A phenylalanine on a loop was the most distinctive residue of this site, an aromatic ring in a stretch that also held aspartate, threonine and glycine. The target was a WGR domain-containing protein from Bradyrhizobium valentinum, possibly just one domain of it.

Target sequence: MRSADVQEGFYYEKANRRGWLRLAVKVRGDTVTYIDFTGIGECTGFGRWAQRRLTLAEARAEFPREVAKISEQIAIVSAKAEATNFRARHS

Starting binder, 68 residues: QSAEDKAMDKAEYIVYRVFYRMARMGRRGSRRAKRRLKRRALRKLRRYKKKISPKDYAQLRNKVLNAQ

Structure prediction before any mutation:
């Protein structure tokens, strides 16, 4: 698929790598910001990377351990974003 | 699939394997073994420094350095 066709809020599984998931969190043109097992990332060519789209429910059902690991990364990323926003507002 | 896309796939896999192996080691894994794993991964990743964009390389390098 094209990277511009990537939908925010959906999980995507890597082509030919069962269980390697990315959560798409922001799409701007051909650039996708995502969270995976390794944390937050940004890339072009996301649509070529992805084989399959999954809802949260589908991802939890098929890949519960992987979704749990990504949830841990979401929490870390969210906490860093809140801290950054607090400092920006108070500088 | 472009040559840069292929290089990026290989570089991303190096980083993914670091996190996978770190998770298997858990908290009980040796600090020396974890440090050695990261050093080996950084050496492998350097092979792709000129084959992927500087931004992508820096992002992947930082992920290896910060892996726990």
């Amino acid at each position: 698929m094209r990277s511009a066709d990537v939908q925010e809020g959906f999980y995507y599984e890597k082509a030919n790598r069962r269980g390697w998931l990315r959560l798409a969190v922001k799409v701007r043109g051909d650039t996708v910001t995502y969270i995976d097992f390794t944390g937050i990332g940004e890339c072009t060519g996301f649509g070529r990377w992805a084989q399959r789209r999954l809802t949260l429910a589908e991802a939890r059902a098929e890949f519960p351990r992987e979704v749990a690991k990504i949830s841990e990364q979401i929490a870390i990323v969210s906490a860093k974003a809140e801290a950054t926003n607090f400092r920006a507002r108070h500088s | 699939q472009s040559a840069e896309d292929k290089a990026m796939d290989k570089a991303e896999y190096i980083v993914y394997r670091v996190f996978y192996r770190m998770a298997r080691m858990g908290r009980r894994g040796s600090r020396r073994a974890k440090r050695r794993l990261k050093r080996r991964a950084l050496r492998k990743l350097r092979r792709y420094k000129k084959k992927i964009s500087p931004k992508d390389y820096a992002q992947l390098r930082n992920k290896v350095l910060n892996a726990q």

All structures and binding outcomes here were computed, and none was measured.

The binder engaged the target with two helices. Helix 1 lay against the target's W20, F37 and T38 and formed salt bridges with its K14, R22 and R48. Helix 3 met the target from D36 to E42. The starting design served as the first lead.

## Candidate 1: position 19

Predicted binding after F to H at position 19 was on par with that of the current lead, which stayed. In helix 1, histidine packed against the target's F37 and T38 just as phenylalanine had, suggesting that a smaller, more polar ring could do the same job.

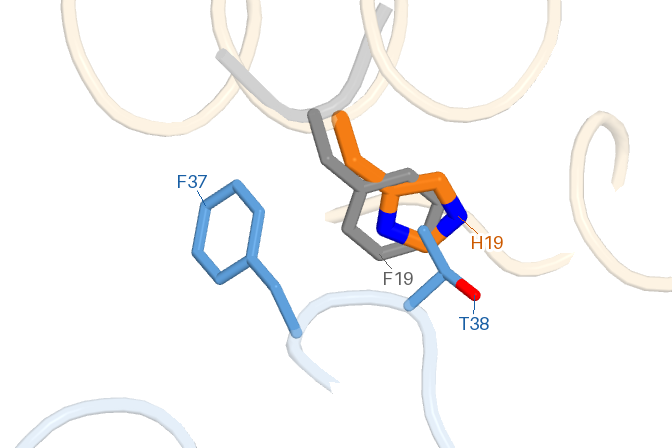
F to H at position 19 beside target F37 and T38, with the old side chain gray, the new one orange and target residues blue. Each close-up shows one of several predicted models, with close polar atoms joined by dashes; a bond that most other predictions lack is treated as absent in the text.

## Candidate 2: positions 56 and 63

Introducing D to Y at position 56 and K to R at position 63, both in helix 3, brought a decline in predicted binding. The binder's D56 had only grazed target E42, whereas its K63 had formed a salt bridge with D36 and hydrogen bonds to T38 and the backbone of T38 and I40. The variant could not be placed reliably, and the two effects could not be separated.

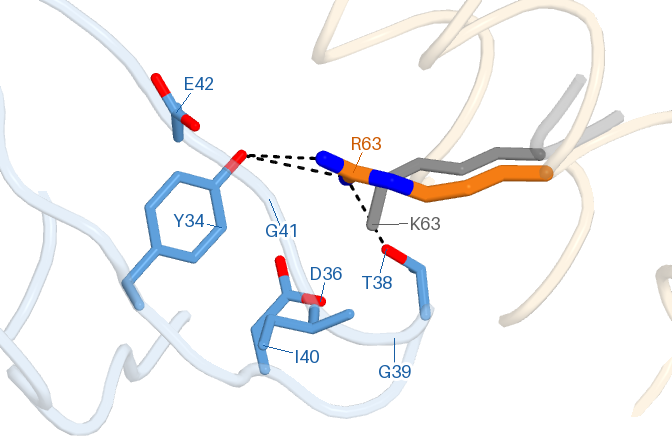
K to R at position 63, with target D36, T38 and I40.

## Candidate 3: position 63

Judged against the current lead, the variant with K to Q at position 63 had a far looser modelled hold. No dependable structure emerged. Glutamine can donate hydrogen bonds but is shorter and uncharged, so it probably could not replace lysine's ammonium group among the oxygens of target D36, T38 and I40.

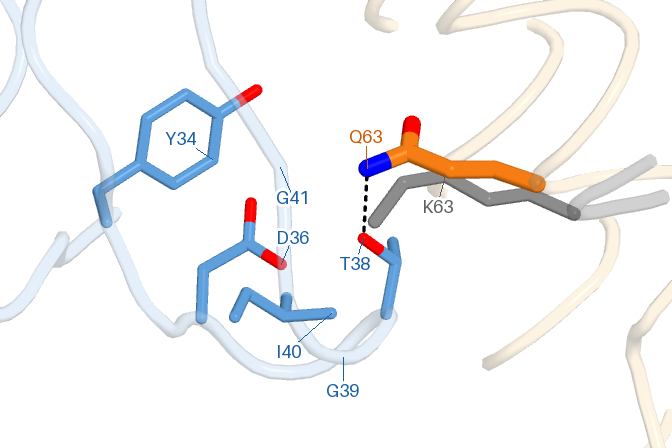
K to Q at position 63, with target D36, T38 and I40.

## Candidate 4: positions 5 and 55

After D to L at position 5 and K to L at position 55, computed binding was far worse than the lead's. The original residues had formed salt bridges with target R48 and E42, respectively, which leucine cannot do. Either loss may have mattered, but the binding arrangement was too uncertain to say more.

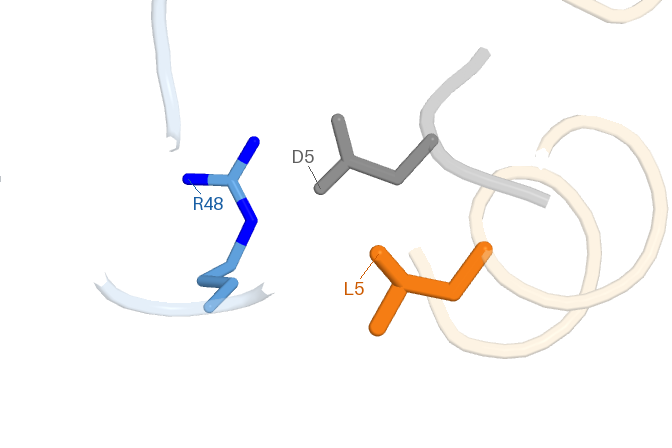
D to L at position 5, with target R48.

## Candidate 5: position 59

Introducing Q to N at position 59 lowered predicted binding. From helix 3, glutamine had rested on target G41 and hydrogen-bonded to the backbone of E42. Asparagine carries the same amide on a chain one carbon shorter and may have fallen short, though no trustworthy model was available to show it.

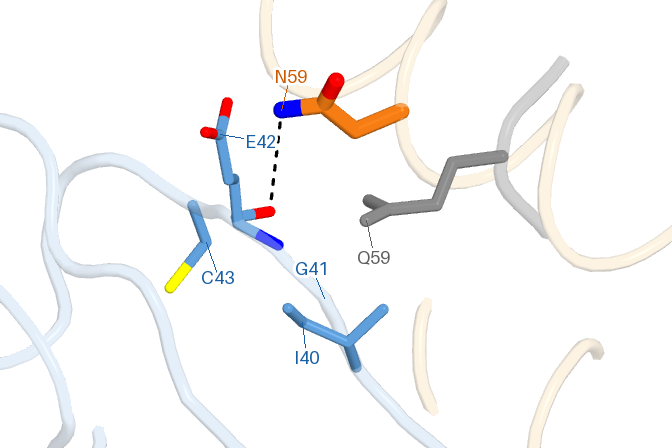
Q to N at position 59, with target G41 and E42.

## Candidate 6: positions 13 and 63

With Y to M at position 13 and K to H at position 63, the expected hold was far looser than the lead's. The complex was left unresolved. The pair removed both a ring lying against target R17 and W20 and the lysine serving the D36 loop, so neither could be blamed alone.

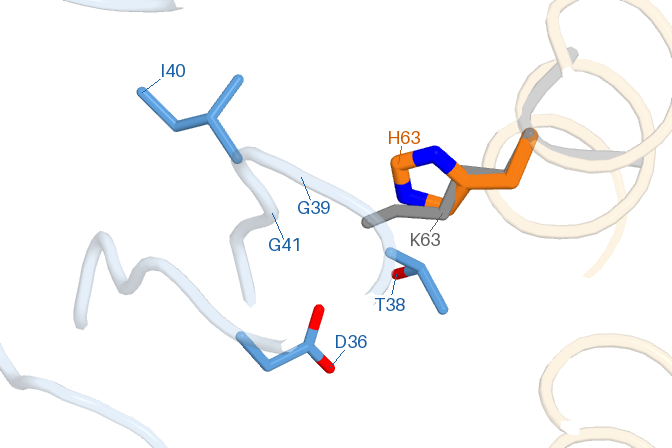
K to H at position 63, with target D36, T38 and I40.

## Candidate 7: positions 19 and 20

Predicted binding after F to H at position 19 and Y to R at position 20 was better than the lead's, and this candidate became the current lead. The binder's H19 preserved the packing on target F37 and T38, while its R20 settled against F37, which tyrosine had hardly reached. Since histidine alone had made no difference, arginine was the likely source of the gain, at least alongside H19. Its long chain and flat, charged tip suit an aromatic neighbor.

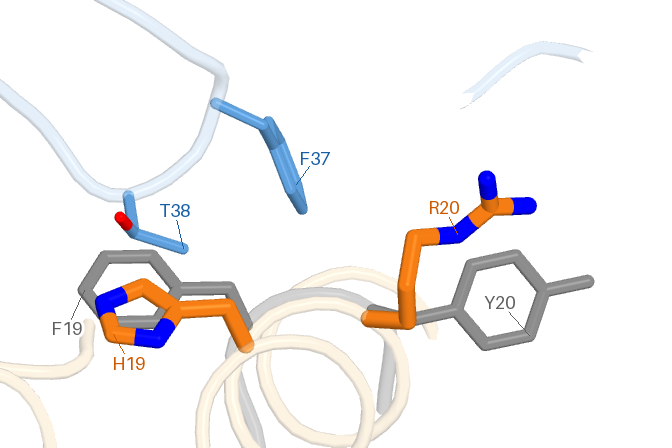
F to H at position 19 and Y to R at position 20, with target F37 and T38.

## Candidate 8: position 63

Introducing K to R at position 63, this time alone, caused a large decline in computed binding. In the new lead, lysine had hydrogen-bonded to target T38 and the backbone of T38 and I40. Arginine yielded no convincing arrangement, suggesting that positive charge was insufficient and the shape of the tip also counted.

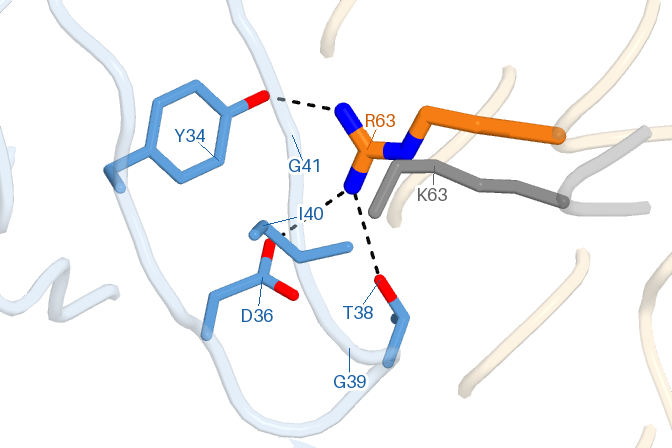
K to R at position 63, with target T38, G39 and I40.

## Candidate 9: position 55

The modelled hold with K to R at position 55 was neither firmer nor looser, so the lead stayed. Both side chains formed a salt bridge with target E42. This spot on helix 3 apparently accepted either shape of positive group.

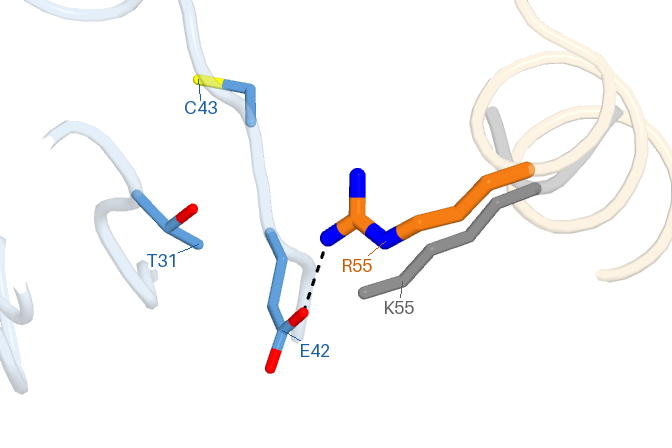
K to R at position 55, with target E42.

## Candidate 10: position 16

Expected binding after Y to H at position 16 matched the lead's, and the substitution was not kept. Histidine took over tyrosine's packing against target W20, plausibly because it too is a flat ring. The binder's Y13 lost a hydrogen bond to target R17 at no evident cost.

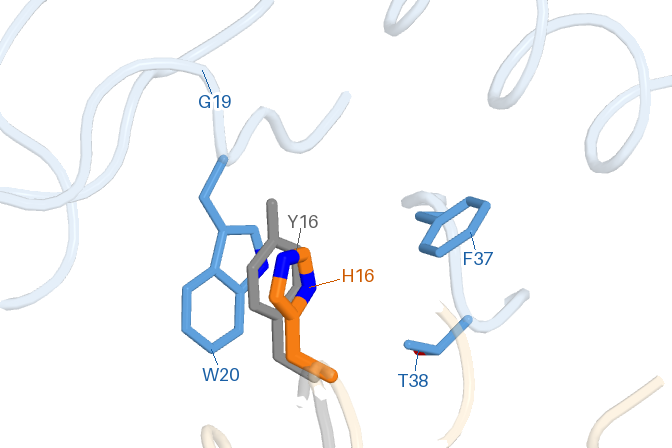
Y to H at position 16, with target W20 and F37.

## Candidate 11: positions 13 and 19

Introducing Y to K at position 13 and H to R at position 19 sharply reduced predicted binding. The binder's Y13 had packed on target R17 and W20 and hydrogen-bonded to R17. Lysine instead put a positive charge beside that arginine. At position 19, arginine kept the packing and added a hydrogen bond to the target's T38 backbone. Repulsion at position 13 was the more plausible cause, though it was not isolated, and the binder's K63 also lost its backbone bonds.

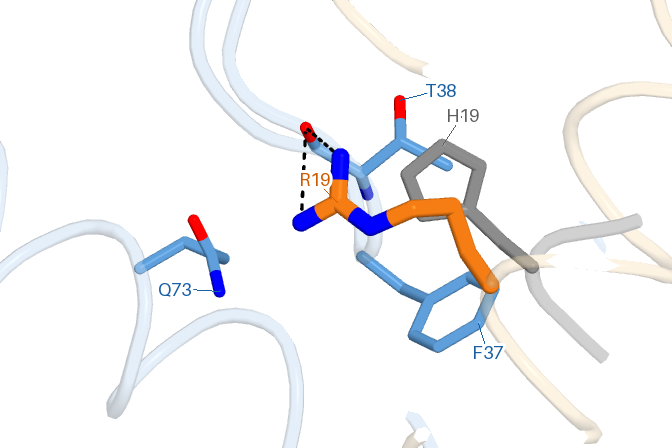
H to R at position 19, with target F37 and T38.

## Candidate 12: position 16

Against the lead, the variant with Y to V at position 16 had a looser computed hold. Valine still touched target W20, but a small branched side chain probably covered it less well than tyrosine or histidine. The binder's K63 also lost its bond to the target's T38 backbone, while regaining the salt bridge with D36.

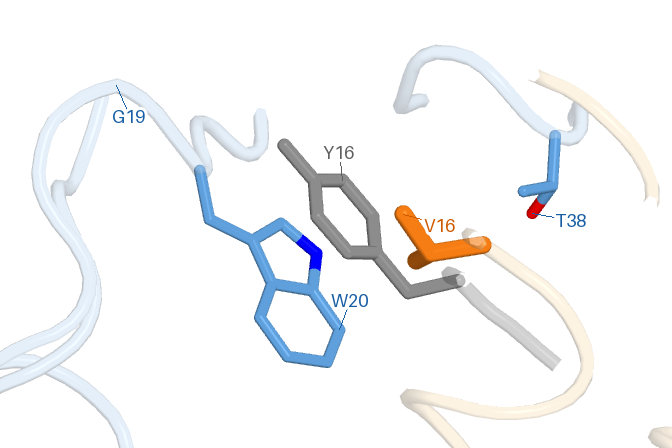
Y to V at position 16, with target W20 and T38.

## Candidate 13: position 23

Predicted binding after A to D at position 23 exceeded the lead's, making this the current lead. Alanine in helix 1 had simply packed on target F37. Aspartate kept that contact and added a salt bridge with target K69, and this new charge pairing probably explained the gain.

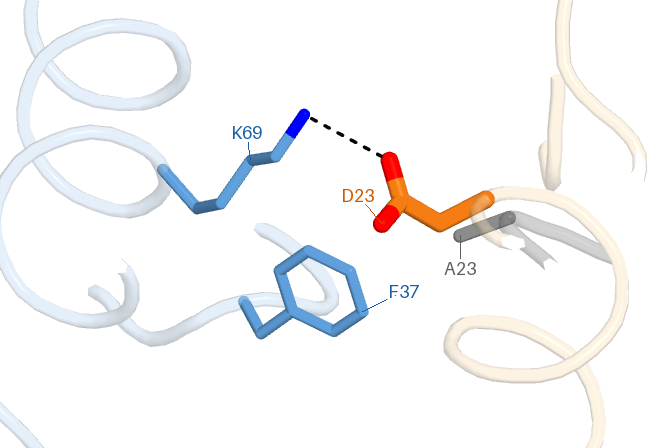
A to D at position 23, with target F37 and K69.

## Candidate 14: position 12

Introducing E to D at position 12 left modelled binding about where it was, and the lead was retained. The shorter acid in helix 1 still packed on target W20 and formed the salt bridge with R22, so exact length seemed unimportant.

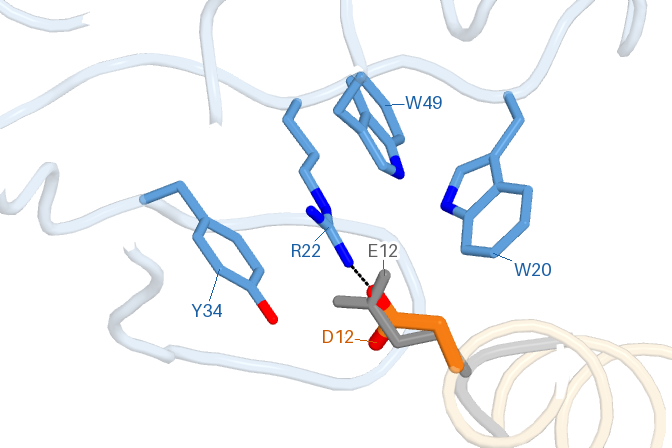
E to D at position 12, with target W20 and R22.

## Candidate 15: position 63

With K to R at position 63, the predicted hold was far looser than the current lead's. Arginine kept the salt bridge with target D36 and hydrogen-bonded to Y34 and T38, but lost lysine's bonds to the backbone of T38, G39 and I40. The binder's V15 also came off T38. Lysine's compact tip apparently fitted this loop in a way that a broad guanidinium group could not.

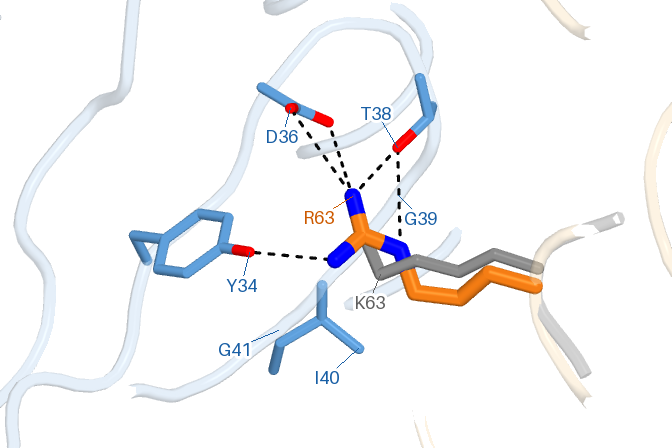
K to R at position 63, with target Y34, D36, T38, G39 and I40.

## Candidate 16: position 12

Computed binding after E to Q at position 12 was worse than the lead's. Glutamine stayed against target W20 but exchanged the R22 salt bridge for hydrogen bonds to R22 and Y34. The binder's D9 and K55 lost their salt bridges too, although its Y16 gained contacts. Given that aspartate had been tolerated, negative charge seemed to be what this position needed.

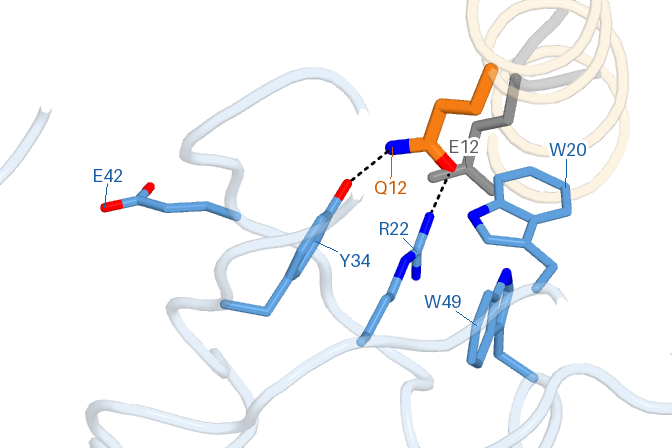
E to Q at position 12, with target W20, R22 and Y34.

## Candidate 17: positions 16 and 55

Introducing Y to L at position 16 and K to I at position 55 weakened expected binding. Leucine kept the packing on target W20 and F37 and added T38, whereas isoleucine gave up the E42 salt bridge and found no lasting partner. The binder's Q59 and K63 each lost contact with a target glycine. Losing the charge, the ring or both could have been responsible.

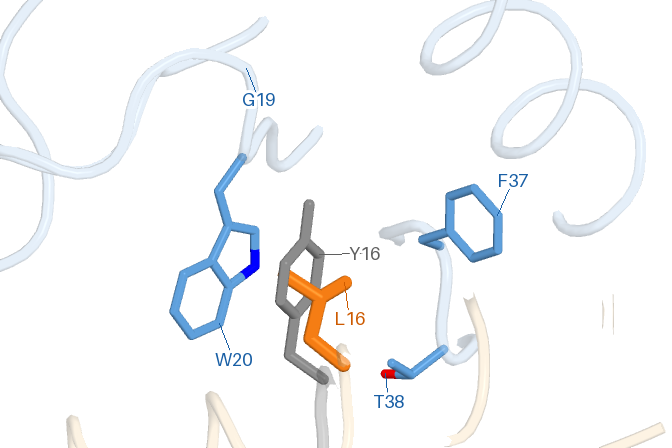
Y to L at position 16, with target W20, F37 and T38.

## Candidate 18: positions 12 and 20

The variant with E to S at position 12 and R to P at position 20 had a far looser predicted hold than the lead. Serine touched target W20 but lacked the R22 salt bridge. Proline lost arginine's packing on target F37 and may also have distorted helix 1. Their separate costs remained unknown.

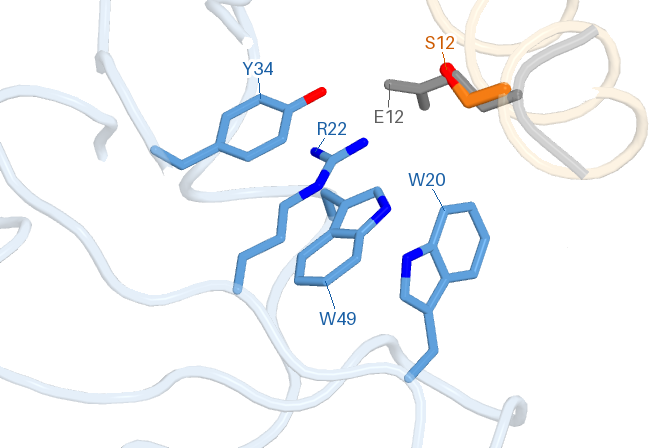
E to S at position 12, with target W20 and R22.

## What the target favored

The best design was candidate 13, which carried F to H at position 19, Y to R at position 20 and A to D at position 23. It was predicted to bind far better than the start, with a confidently modelled interface.

Final binder: QSAEDKAMDKAEYIVYRVHRRMDRMGRRGSRRAKRRLKRRALRKLRRYKKKISPKDYAQLRNKVLNAQ

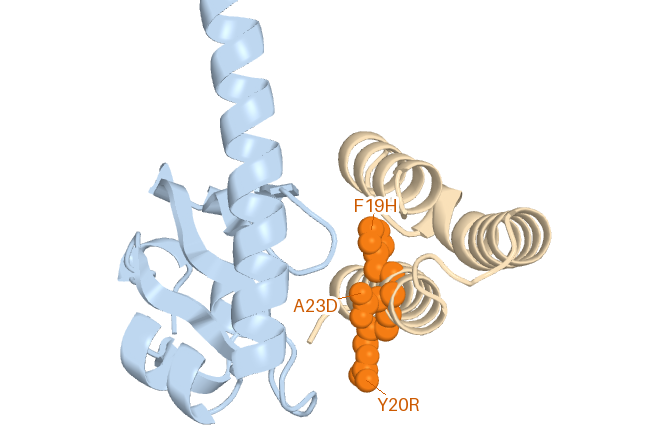
The final complex, with the target pale blue, the binder pale orange and the side chains that differ from the start as orange spheres.

On binder helix 1, the predictions favored an acid at position 12 facing target R22, a flat ring at 16 against W20, arginine at 20 against F37, and aspartate at 23 reaching K69. Either ring tried at 19 served. On helix 3, they favored glutamine at 59 and, most clearly, lysine at 63 for the target loop from D36 to I40. Lysine and arginine were interchangeable at 55, opposite E42. Tyrosine at 13 and aspartate at 5 looked worth keeping, though they had been changed only in pairs.

The predictions argued against replacing the binder's K63, even with arginine, and against shortening Q59, neutralizing position 12 or putting valine at 16. Less directly, they discouraged a positive charge beside target R17, hydrophobic residues in place of salt bridges, and proline within helix 1.